Sequence Variants of a Minibinder against a Streptomyces Beta/Gamma Crystallin Domain

The target was a beta/gamma crystallin domain-containing protein from Streptomyces, and the binder a 94-residue minibinder. Every structure and every verdict on binding below came from computation; nothing was tested at the bench.

Target sequence: MARRLTRPAEDRRAFVIDHVECRGGENFLKIWSHSDGRDSVDCYANRGRTDFGGWWVDRISTGNNDLIYYDENGDSVKIERWHDITFPNRPPKVTAIEIL
Starting binder sequence: LATETVRLRAGETREVRVGGRRLRLTAPPPGAARSIDVRVEQLSPSTYRMEVRFRTPDGVSSIEMETPSGNLDFEVSSRRASSITADFLAERVR

The two are predicted to dock like this:
Amino acid sequence: MARRLTRPAEDRRAFVIDHVECRGGENFLKIWSHSDGRDSVDCYANRGRTDFGGWWVDRISTGNNDLIYYDENGDSVKIERWHDITFPNRPPKVTAIEIL
Amino acid sequence: LATETVRLRAGETREVRVGGRRLRLTAPPPGAARSIDVRVEQLSPSTYRMEVRFRTPDGVSSIEMETPSGNLDFEVSSRRASSITADFLAERVR
């Protein structure tokens, strides 16, 4: 979506991303993460953004989605669709995710 | 502000210097990607942007990062359908 011109700012909080069941969906954004000895696998669809809770991300499969994630250091990473990314040494502590 | 662009061939390891930092980049062994282009740009004294582009017969796909903290240490393995595996080691020397 094109960026608007420099007018008085509008509330730009986008749609909340859809958190969906991972069953049968290779097109979904899929994120493997861990925290405090617990593992989680979460799947998402459709354009939107959500807080991710600061979990350490081990693997991302973007499926049919273009992803931006944000980590606790203020880093942002854009990963285009149809990538499967593994973080073998230093999992980022992801605070938010967004499907474009 | 510094900008460096590097093209990597399969299996190649290169070190580059950008804004007083050294990055070690390692391309995966031969696969579907014909070449891997890495561009690292210093946006401010502490903020860096890195773009990794995988060139394949089917086109280009990319991973981009922006790091205000100057942390460029990450490893990425890409397994796009069929035949592309790419691993990058970005190592912060300081």
């Amino acid at each position: 979506m094109a960026r608007r011109l420099t007018r008085p700012a509008e509330d730009r909080r986008a749609f909340v991303i859809d958190h969906v069941e991972c069953r049968g969906g290779e097109n979904f954004l899929k994120i493997w993460s861990h925290s405090d000895g617990r593992d989680s696998v979460d799947c998402y669809a459709n354009r939107g953004r959500t807080d991710f809770g600061g979990w350490w991300v081990d693997r991302i499969s973007t499926g049919n989605n273009d992803l931006i994630y944000y980590d606790e250091n203020g880093d942002s990473v854009k990963i285009e669709r149809w990538h499967d990314i593994t973080f073998p040494n230093r999992p980022p502590k992801v605070t938010a995710i967004e499907i474009l | 502000l510094a900008t460096e662009t590097v093209r990597l061939r399969a299996g190649e390891t290169r070190e580059v210097r950008v804004g007083g930092r050294r990055l070690r980049l390692t391309a995966p062994p031969p696969g579907a990607a014909r070449s891997i282009d890495v561009r690292v740009e210093q946006l401010s004294p502490s903020t860096y942007r890195m773009e990794v582009r995988f060139r394949t017969p089917d086109g280009v796909s990319s991973i981009e990062m922006e790091t205000p903290s100057g942390n460029l240490d990450f490893e990425v393995s890409s397994r796009r359908a069929s035949s592309i595996t790419a691993d990058f080691l970005a190592e912060r020397v300081r």

In the modelled complex, the starting design sat on target residues 73 to 90, two strands and their flanking loops. Binder residues Glu64 and Glu66 made backbone hydrogen bonds to target Lys78 and Ser76, while Ile63 and Met65 packed on Ile79 and Val77. At one end, binder Thr67 hydrogen-bonded to target Asp75. On the neighbouring binder strand, Asp73 formed a salt bridge with target Arg90, Glu75 hydrogen-bonded to Asn89, and Val76 packed on Ile85. Binder Phe54, Ser61 and Ser78 met target His83, and Arg80 packed on Trp82. Each variant below was compared with the parent sequence, meaning the best design up to that point.

1. The first variant combined Glu64Arg + Val76Phe + Ser77Leu. It was predicted to impair binding, and the parent sequence was kept. Val76 had packed on target Ile85, and Ser77 lay lightly against Asp84, Ile85 and Thr86. The model found no reliable placement for the variant, so its new contacts are unknown. The added bulk at 76 and 77 may have crowded this surface.

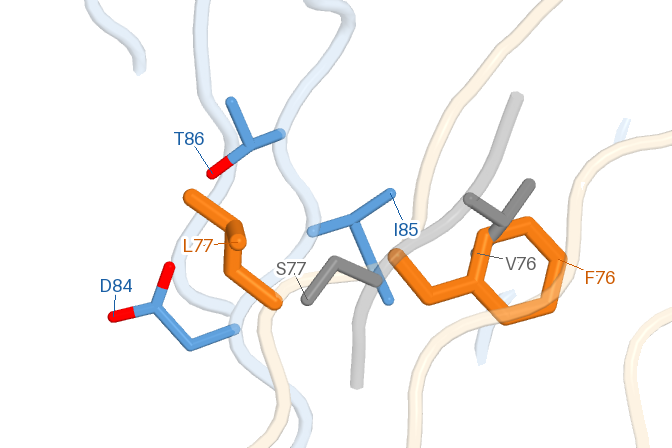
Val76Phe and Ser77Leu near target Asp84, Ile85 and Thr86, laid onto the earlier pose; old side chains are gray, new ones orange and target residues blue. Only one of the repeated predictions is pictured each time, with dashes for its possible hydrogen bonds; a bond that most other predictions lack is treated as absent in the text.

2. Met65Pro + Ser77Gly + Ala86Leu followed. This variant was predicted to destabilize the complex severely and was not carried forward. Met65 had packed on target Val77, Ser77 had made only light contact, and Ala86 had no steady contact. No trustworthy pose emerged. Proline fits poorly within a beta strand, which may have disturbed the binder strand at 65.

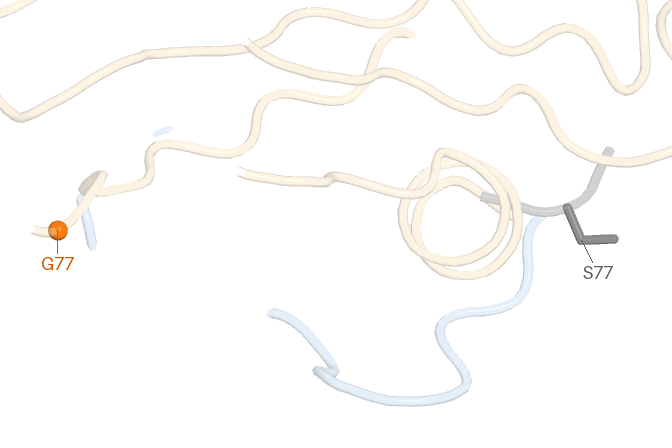
Ser77Gly laid onto the earlier pose, with no target residue close enough to be drawn.

3. The next variant carried Thr67Arg + Pro68Arg. These replacements were expected to hurt binding, so the parent sequence stood. Thr67 had hydrogen-bonded to and packed on target Asp75, and Pro68 had packed on Gly74. The bound arrangement of the variant remained uncertain. Arginine is much larger than threonine and may not have fitted in its place beside Asp75.

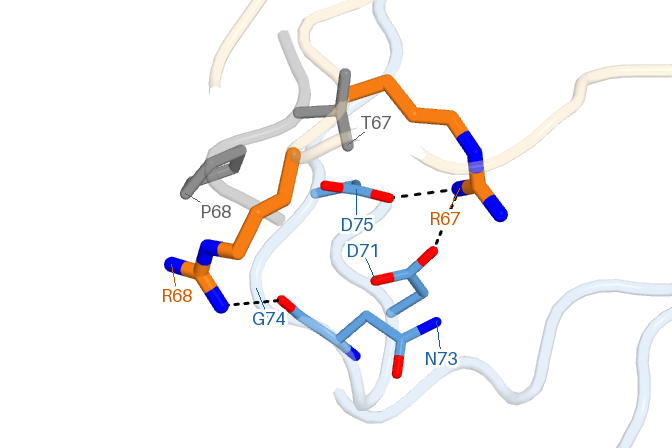
Thr67Arg and Pro68Arg near target Asp71, Asn73, Gly74 and Asp75.

4. Asn71Asp + Leu89Gly was predicted to impair binding, leaving the parent sequence in place. Asn71, in a binder loop, had only grazed target Asn73 and Asp75, and Leu89 had no steady contact. With such slight contacts to lose and no dependable pose afterwards, the interface does not explain the result.

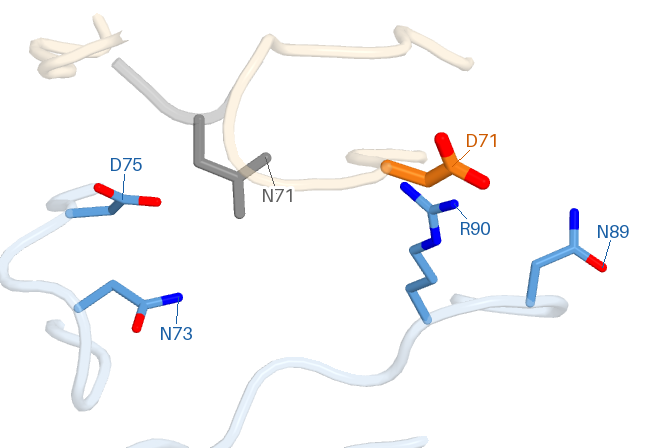
Asn71Asp near target Asn73, Asp75, Asn89 and Arg90, laid onto the earlier pose.

5. In the variant Asp73Glu + Glu75Gln, two polar side chains were altered conservatively. The complex was predicted to be destabilized, and neither replacement was retained. Asp73 had formed the salt bridge with target Arg90, and Glu75 the hydrogen bond to Asn89. The model could not place the variant with confidence. Even modest changes in length at 73 and charge at 75 may have upset these polar contacts.

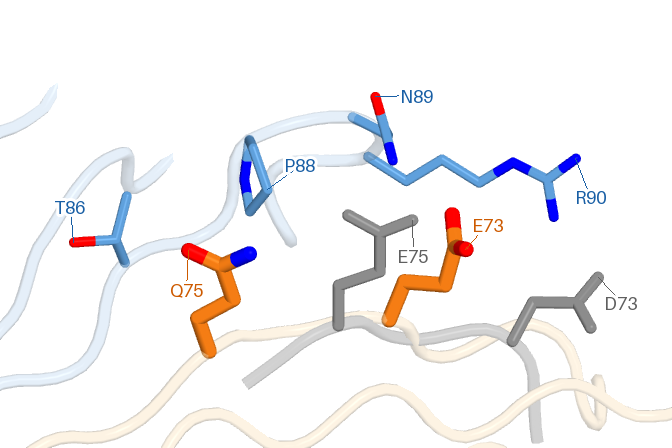
Asp73Glu and Glu75Gln near target Thr86, Pro88, Asn89 and Arg90, laid onto the earlier pose.

6. Glu64Trp + Ser78Lys was the next variant. It was expected to hurt binding, and the parent sequence was unchanged. Glu64 had paired with target Lys78 through backbone atoms, while Ser78 had hydrogen-bonded to His83. What replaced those contacts could not be read from an uncertain pose. Loss of a negative charge near Lys78 may have contributed.

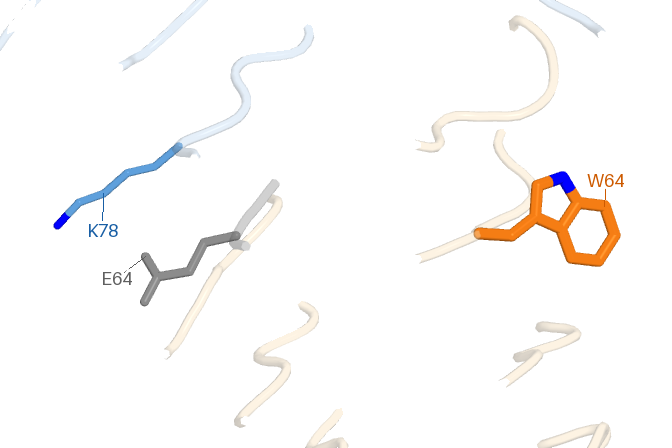
Glu64Trp near target Lys78, laid onto the earlier pose.

7. Asn71Lys + Glu75Asp came next, and this variant too was predicted to impair binding; the parent sequence was retained. Asn71 had made only light contact with target Asn73 and Asp75, whereas Glu75 had hydrogen-bonded to Asn89. The variant had no well-defined pose. Aspartate keeps the negative charge of glutamate but is shorter, and may have reached Asn89 less well.

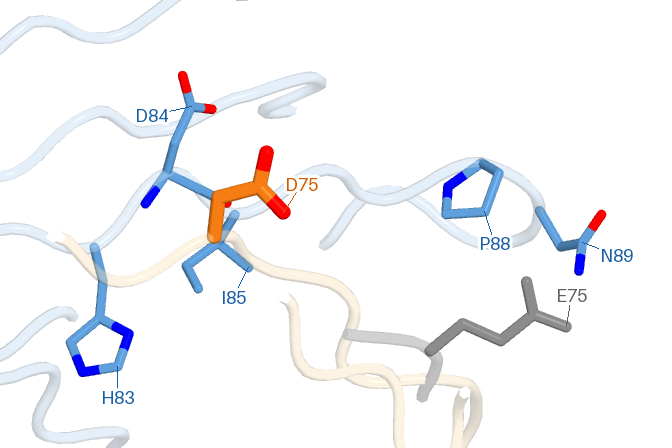
Glu75Asp near target His83, Asp84, Ile85, Pro88 and Asn89, laid onto the earlier pose.

8. The variant Glu66Gln + Pro68Arg was predicted to destabilize the complex, and the parent sequence again remained. Glu66 had made a backbone hydrogen bond with target Ser76, and Pro68 had packed on Gly74. The model was unsure of the new pose. Glutamine could in principle keep the backbone bond, so the contacts give no clear reason for the loss.

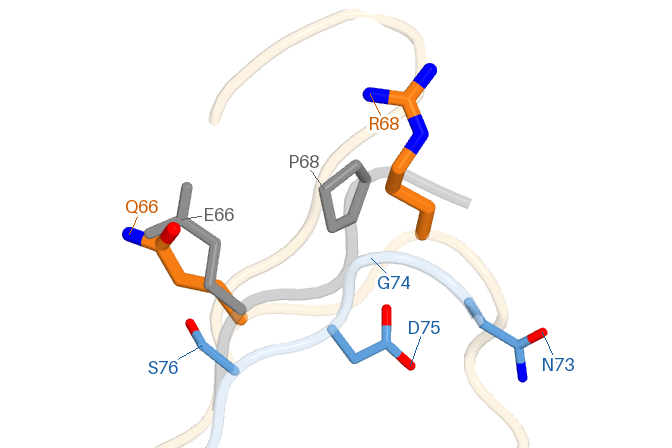
Glu66Gln and Pro68Arg near target Asn73, Gly74, Asp75 and Ser76.

9. Ser62Gly + Val76Ala + Arg80Met was predicted to improve binding greatly, and all three replacements entered the new parent sequence. Gly62 kept the backbone hydrogen bonds to target Glu80. Ala76 packed on Phe87 where Val76 had packed on Ile85, and Met80 packed on His83 where Arg80 had packed on Trp82. The smaller side chain at 76 may have suited the surface better, but the three effects were not separated.

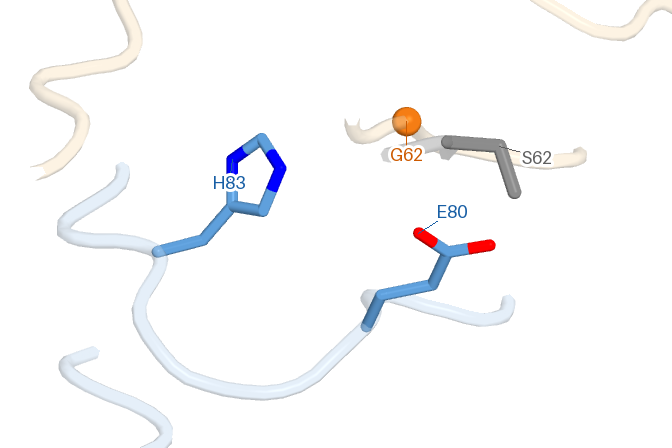
Ser62Gly near target Glu80 and His83.

10. From this new parent sequence, the next variant was Met65Ile + Asp73His + Ser77Val. It was predicted to destabilize the complex strongly and was set aside. Met65 had packed on target Val77, Asp73 had bridged to Arg90, and Ser77 had made a backbone hydrogen bond with Thr86. No firm pose was obtained. Histidine lacks aspartate's negative charge, which may have weakened the attraction to Arg90.

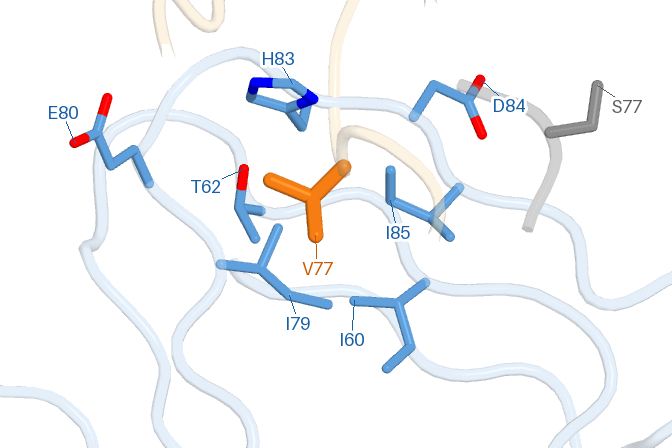
Ser77Val near target Ile60, Thr62, Ile79, Glu80, His83, Asp84 and Ile85, laid onto the earlier pose.

11. Glu64Ile + Glu66Leu + Phe74Val was expected to hurt binding badly, and the parent sequence was kept. Glu64 and Glu66 had made backbone hydrogen bonds with target Lys78 and Ser76, and Phe74 had lightly touched Arg90. The variant's placement was unresolved. Exchanging two charged side chains for greasy ones may have suited this polar strand edge poorly, though the valine could also have contributed.

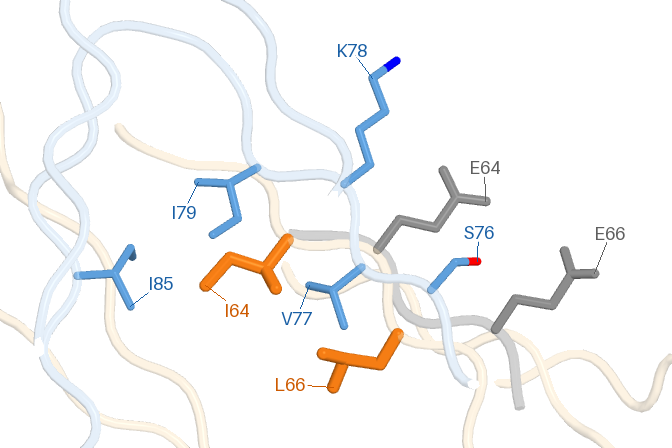
Glu64Ile and Glu66Leu near target Ser76, Val77, Lys78, Ile79 and Ile85, laid onto the earlier pose.

12. In the variant Ser78Tyr + Met80Arg, position 80 returned to its original residue. The pair was predicted to improve binding, and both replacements were carried forward. Ser78 had hydrogen-bonded to target His83; Tyr78 packed on both Trp82 and His83. Met80 had packed on His83, but Arg80 held no steady contact. The pose shifted: Ser61 lost its contacts with His83 and Thr67 its hydrogen bond to Asp75, while Pro68 and Ser69 gained contacts with Asp75. An aromatic side chain at 78 probably suited the aromatic pair Trp82 and His83.

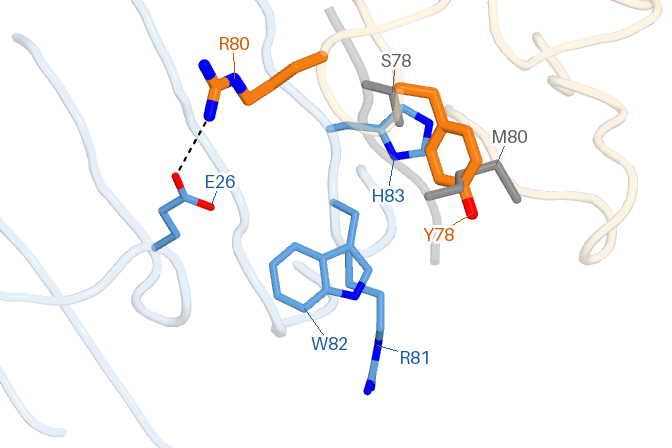
Ser78Tyr and Met80Arg near target Glu26, Arg81, Trp82 and His83, with the old binder laid onto the new pose.

13. Ser61Phe + Pro68Arg + Tyr78Ser was predicted to impair binding severely, so Tyr78 stayed in the parent sequence. Phe61 packed on target Trp82 and His83, a pair Tyr78 had covered, while Ser78 made only slight contact. Arg68 packed on Gly74 and its backbone hydrogen-bonded to Asp75. The pose moved, giving up several backbone hydrogen bonds from binder residues 75, 77 and 79. An aromatic ring at 61 apparently did not compensate for these combined changes.

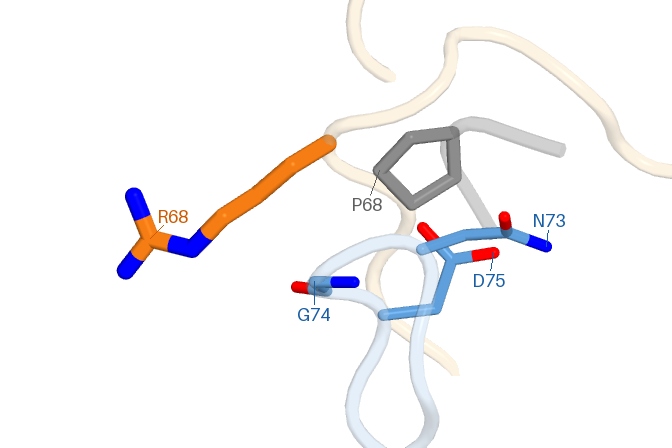
Pro68Arg near target Asn73, Gly74 and Asp75.

14. With Asp73Ala + Tyr78Ser, the complex was predicted to be strongly destabilized, and the parent sequence was not altered. Asp73 had hydrogen-bonded to target Asn89, and Tyr78 had packed on Trp82 and His83. The resulting pose was too uncertain to interpret. Serine has no ring to cover those aromatic residues, a likely weakness, although alanine also removed a polar group at 73.

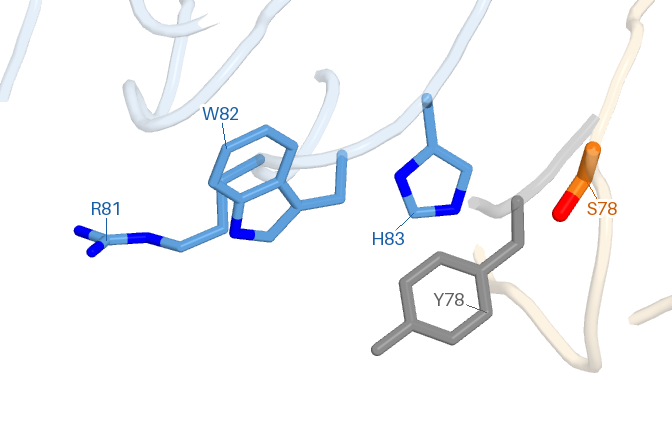
Tyr78Ser near target Arg81, Trp82 and His83.

15. Glu66His + Pro68Arg was predicted to improve binding, and both replacements joined the parent sequence. His66 kept the backbone hydrogen bond with target Ser76. Pro68 had packed on Gly74 and Asp75; Arg68 instead hydrogen-bonded to Asp75 through its backbone, and Thr67 regained its hydrogen bond to the same residue. Positive charge near Asp75 may have helped, but Pro68Arg had fared poorly in other combinations, so its benefit appears to depend on context.

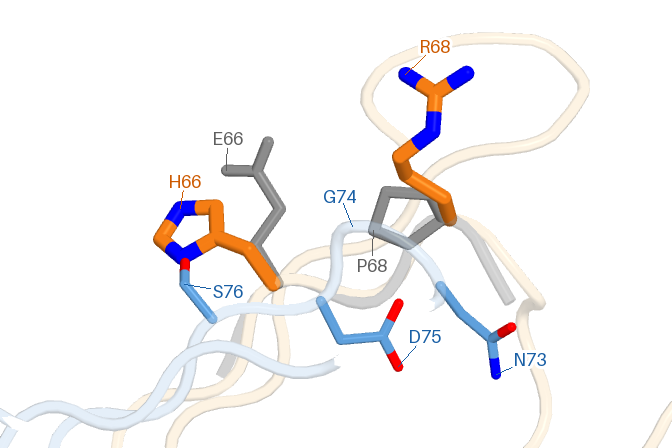
Glu66His and Pro68Arg near target Asn73, Gly74, Asp75 and Ser76.

16. The variant Phe54Gln + Leu72Trp + Tyr78Phe was expected to hurt binding greatly and was not adopted. Phe54 had packed on target His83, but Gln54 held no steady contact. Trp72 likewise gained none. Phe78 packed on Ile85, not on Trp82 and His83, and Phe74 lost its packing on Ile85. New contacts from Asp73 to Arg90 and from Glu75 to Pro88 did not offset the change. Reduced aromatic contact with His83 is a plausible cause.

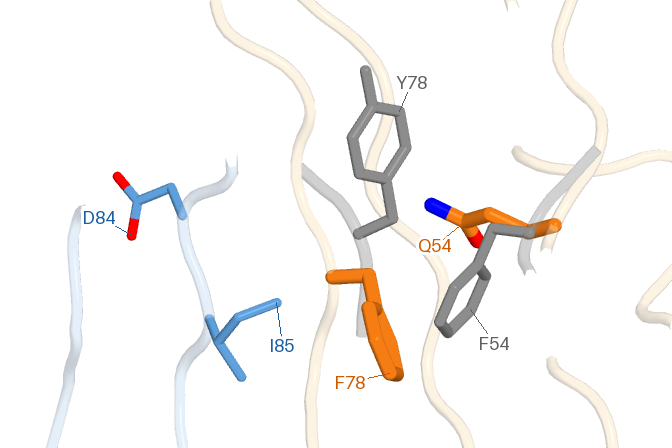
Phe54Gln and Tyr78Phe near target Asp84 and Ile85, with the old binder laid onto the new pose.

17. Phe54Leu + Glu64Asn + Leu89Ser was predicted to destabilize the complex markedly, and the parent sequence was preserved. Leu54 lost the packing of Phe54 on target His83. Asn64 kept the backbone hydrogen bond with Lys78, Ser89 lost a faint contact with Arg90, and Ser61 gained a hydrogen bond to His83. Leucine is greasy but not aromatic, so the missing ring at 54 may have mattered.

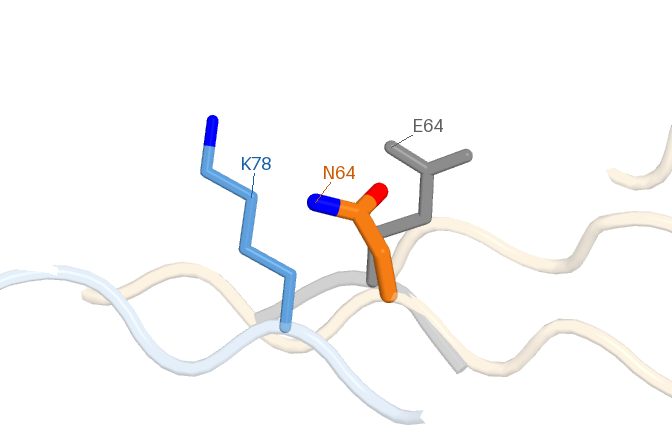
Glu64Asn near target Lys78.

18. Phe74Tyr + Arg80Lys was predicted to impair binding strongly, and neither replacement was accepted. Tyr74 still packed on target Ile85 and Phe87, as Phe74 had. Lys80 lost only a slight contact with Asp84, and Ile63 gained packing on Ile85. These contacts do not account for so large a predicted loss.

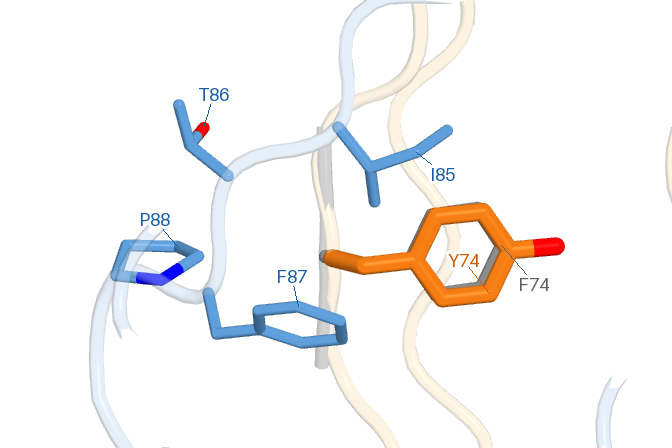
Phe74Tyr near target Ile85, Thr86, Phe87 and Pro88.

The overall best design was therefore the variant from paragraph 15, predicted to bind far better than the starting design. It differed from the start by Ser62Gly + Glu66His + Pro68Arg + Val76Ala + Ser78Tyr.

Final binder sequence: LATETVRLRAGETREVRVGGRRLRLTAPPPGAARSIDVRVEQLSPSTYRMEVRFRTPDGVSGIEMHTRSGNLDFEASYRRASSITADFLAERVR

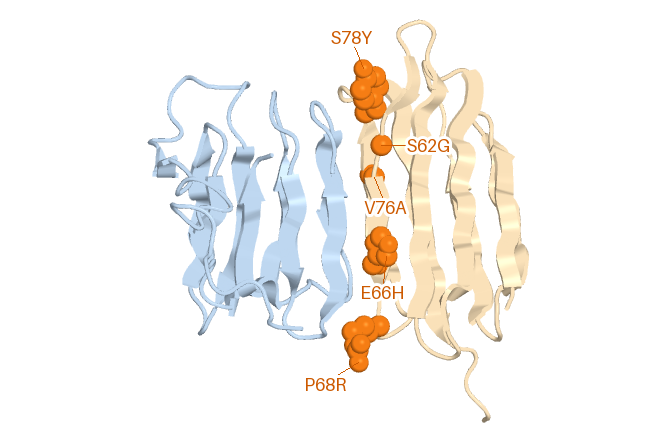
The whole final complex, with the target pale blue, the binder pale orange and the side chains that differ from the start as orange spheres.

The predictions favor a binder that lines the target's two strands with backbone hydrogen bonds, using residues 62, 64 and 66 along one side and 75, 77 and 79 along the other. Position 64 is best left as glutamate: arginine, tryptophan, isoleucine and asparagine all appeared in losing variants. Position 66 tolerated histidine, but not glutamine or leucine in the combinations tried.

Around target Trp82 and His83, the predictions favor aromatic side chains: phenylalanine at 54 and tyrosine at 78. Against Val77, Ile85 and Phe87, they favor methionine at 65 and phenylalanine at 74, with a small alanine at 76. Serine suits 77, since glycine, leucine and valine all accompanied losses.

Near target Asp75, threonine at 67 offers a hydrogen bond, and arginine at 68 was favorable only alongside histidine at 66. Toward Asn89 and Arg90, aspartate at 73 and glutamate at 75 are the safest choices; even close substitutes came with predicted losses. The patterns to avoid are proline at 65, bulk at 76 and 77, and loss of the aromatic rings at 54 and 78. Because every variant changed more than one residue, these remain preferences of the model, not proven effects of single positions.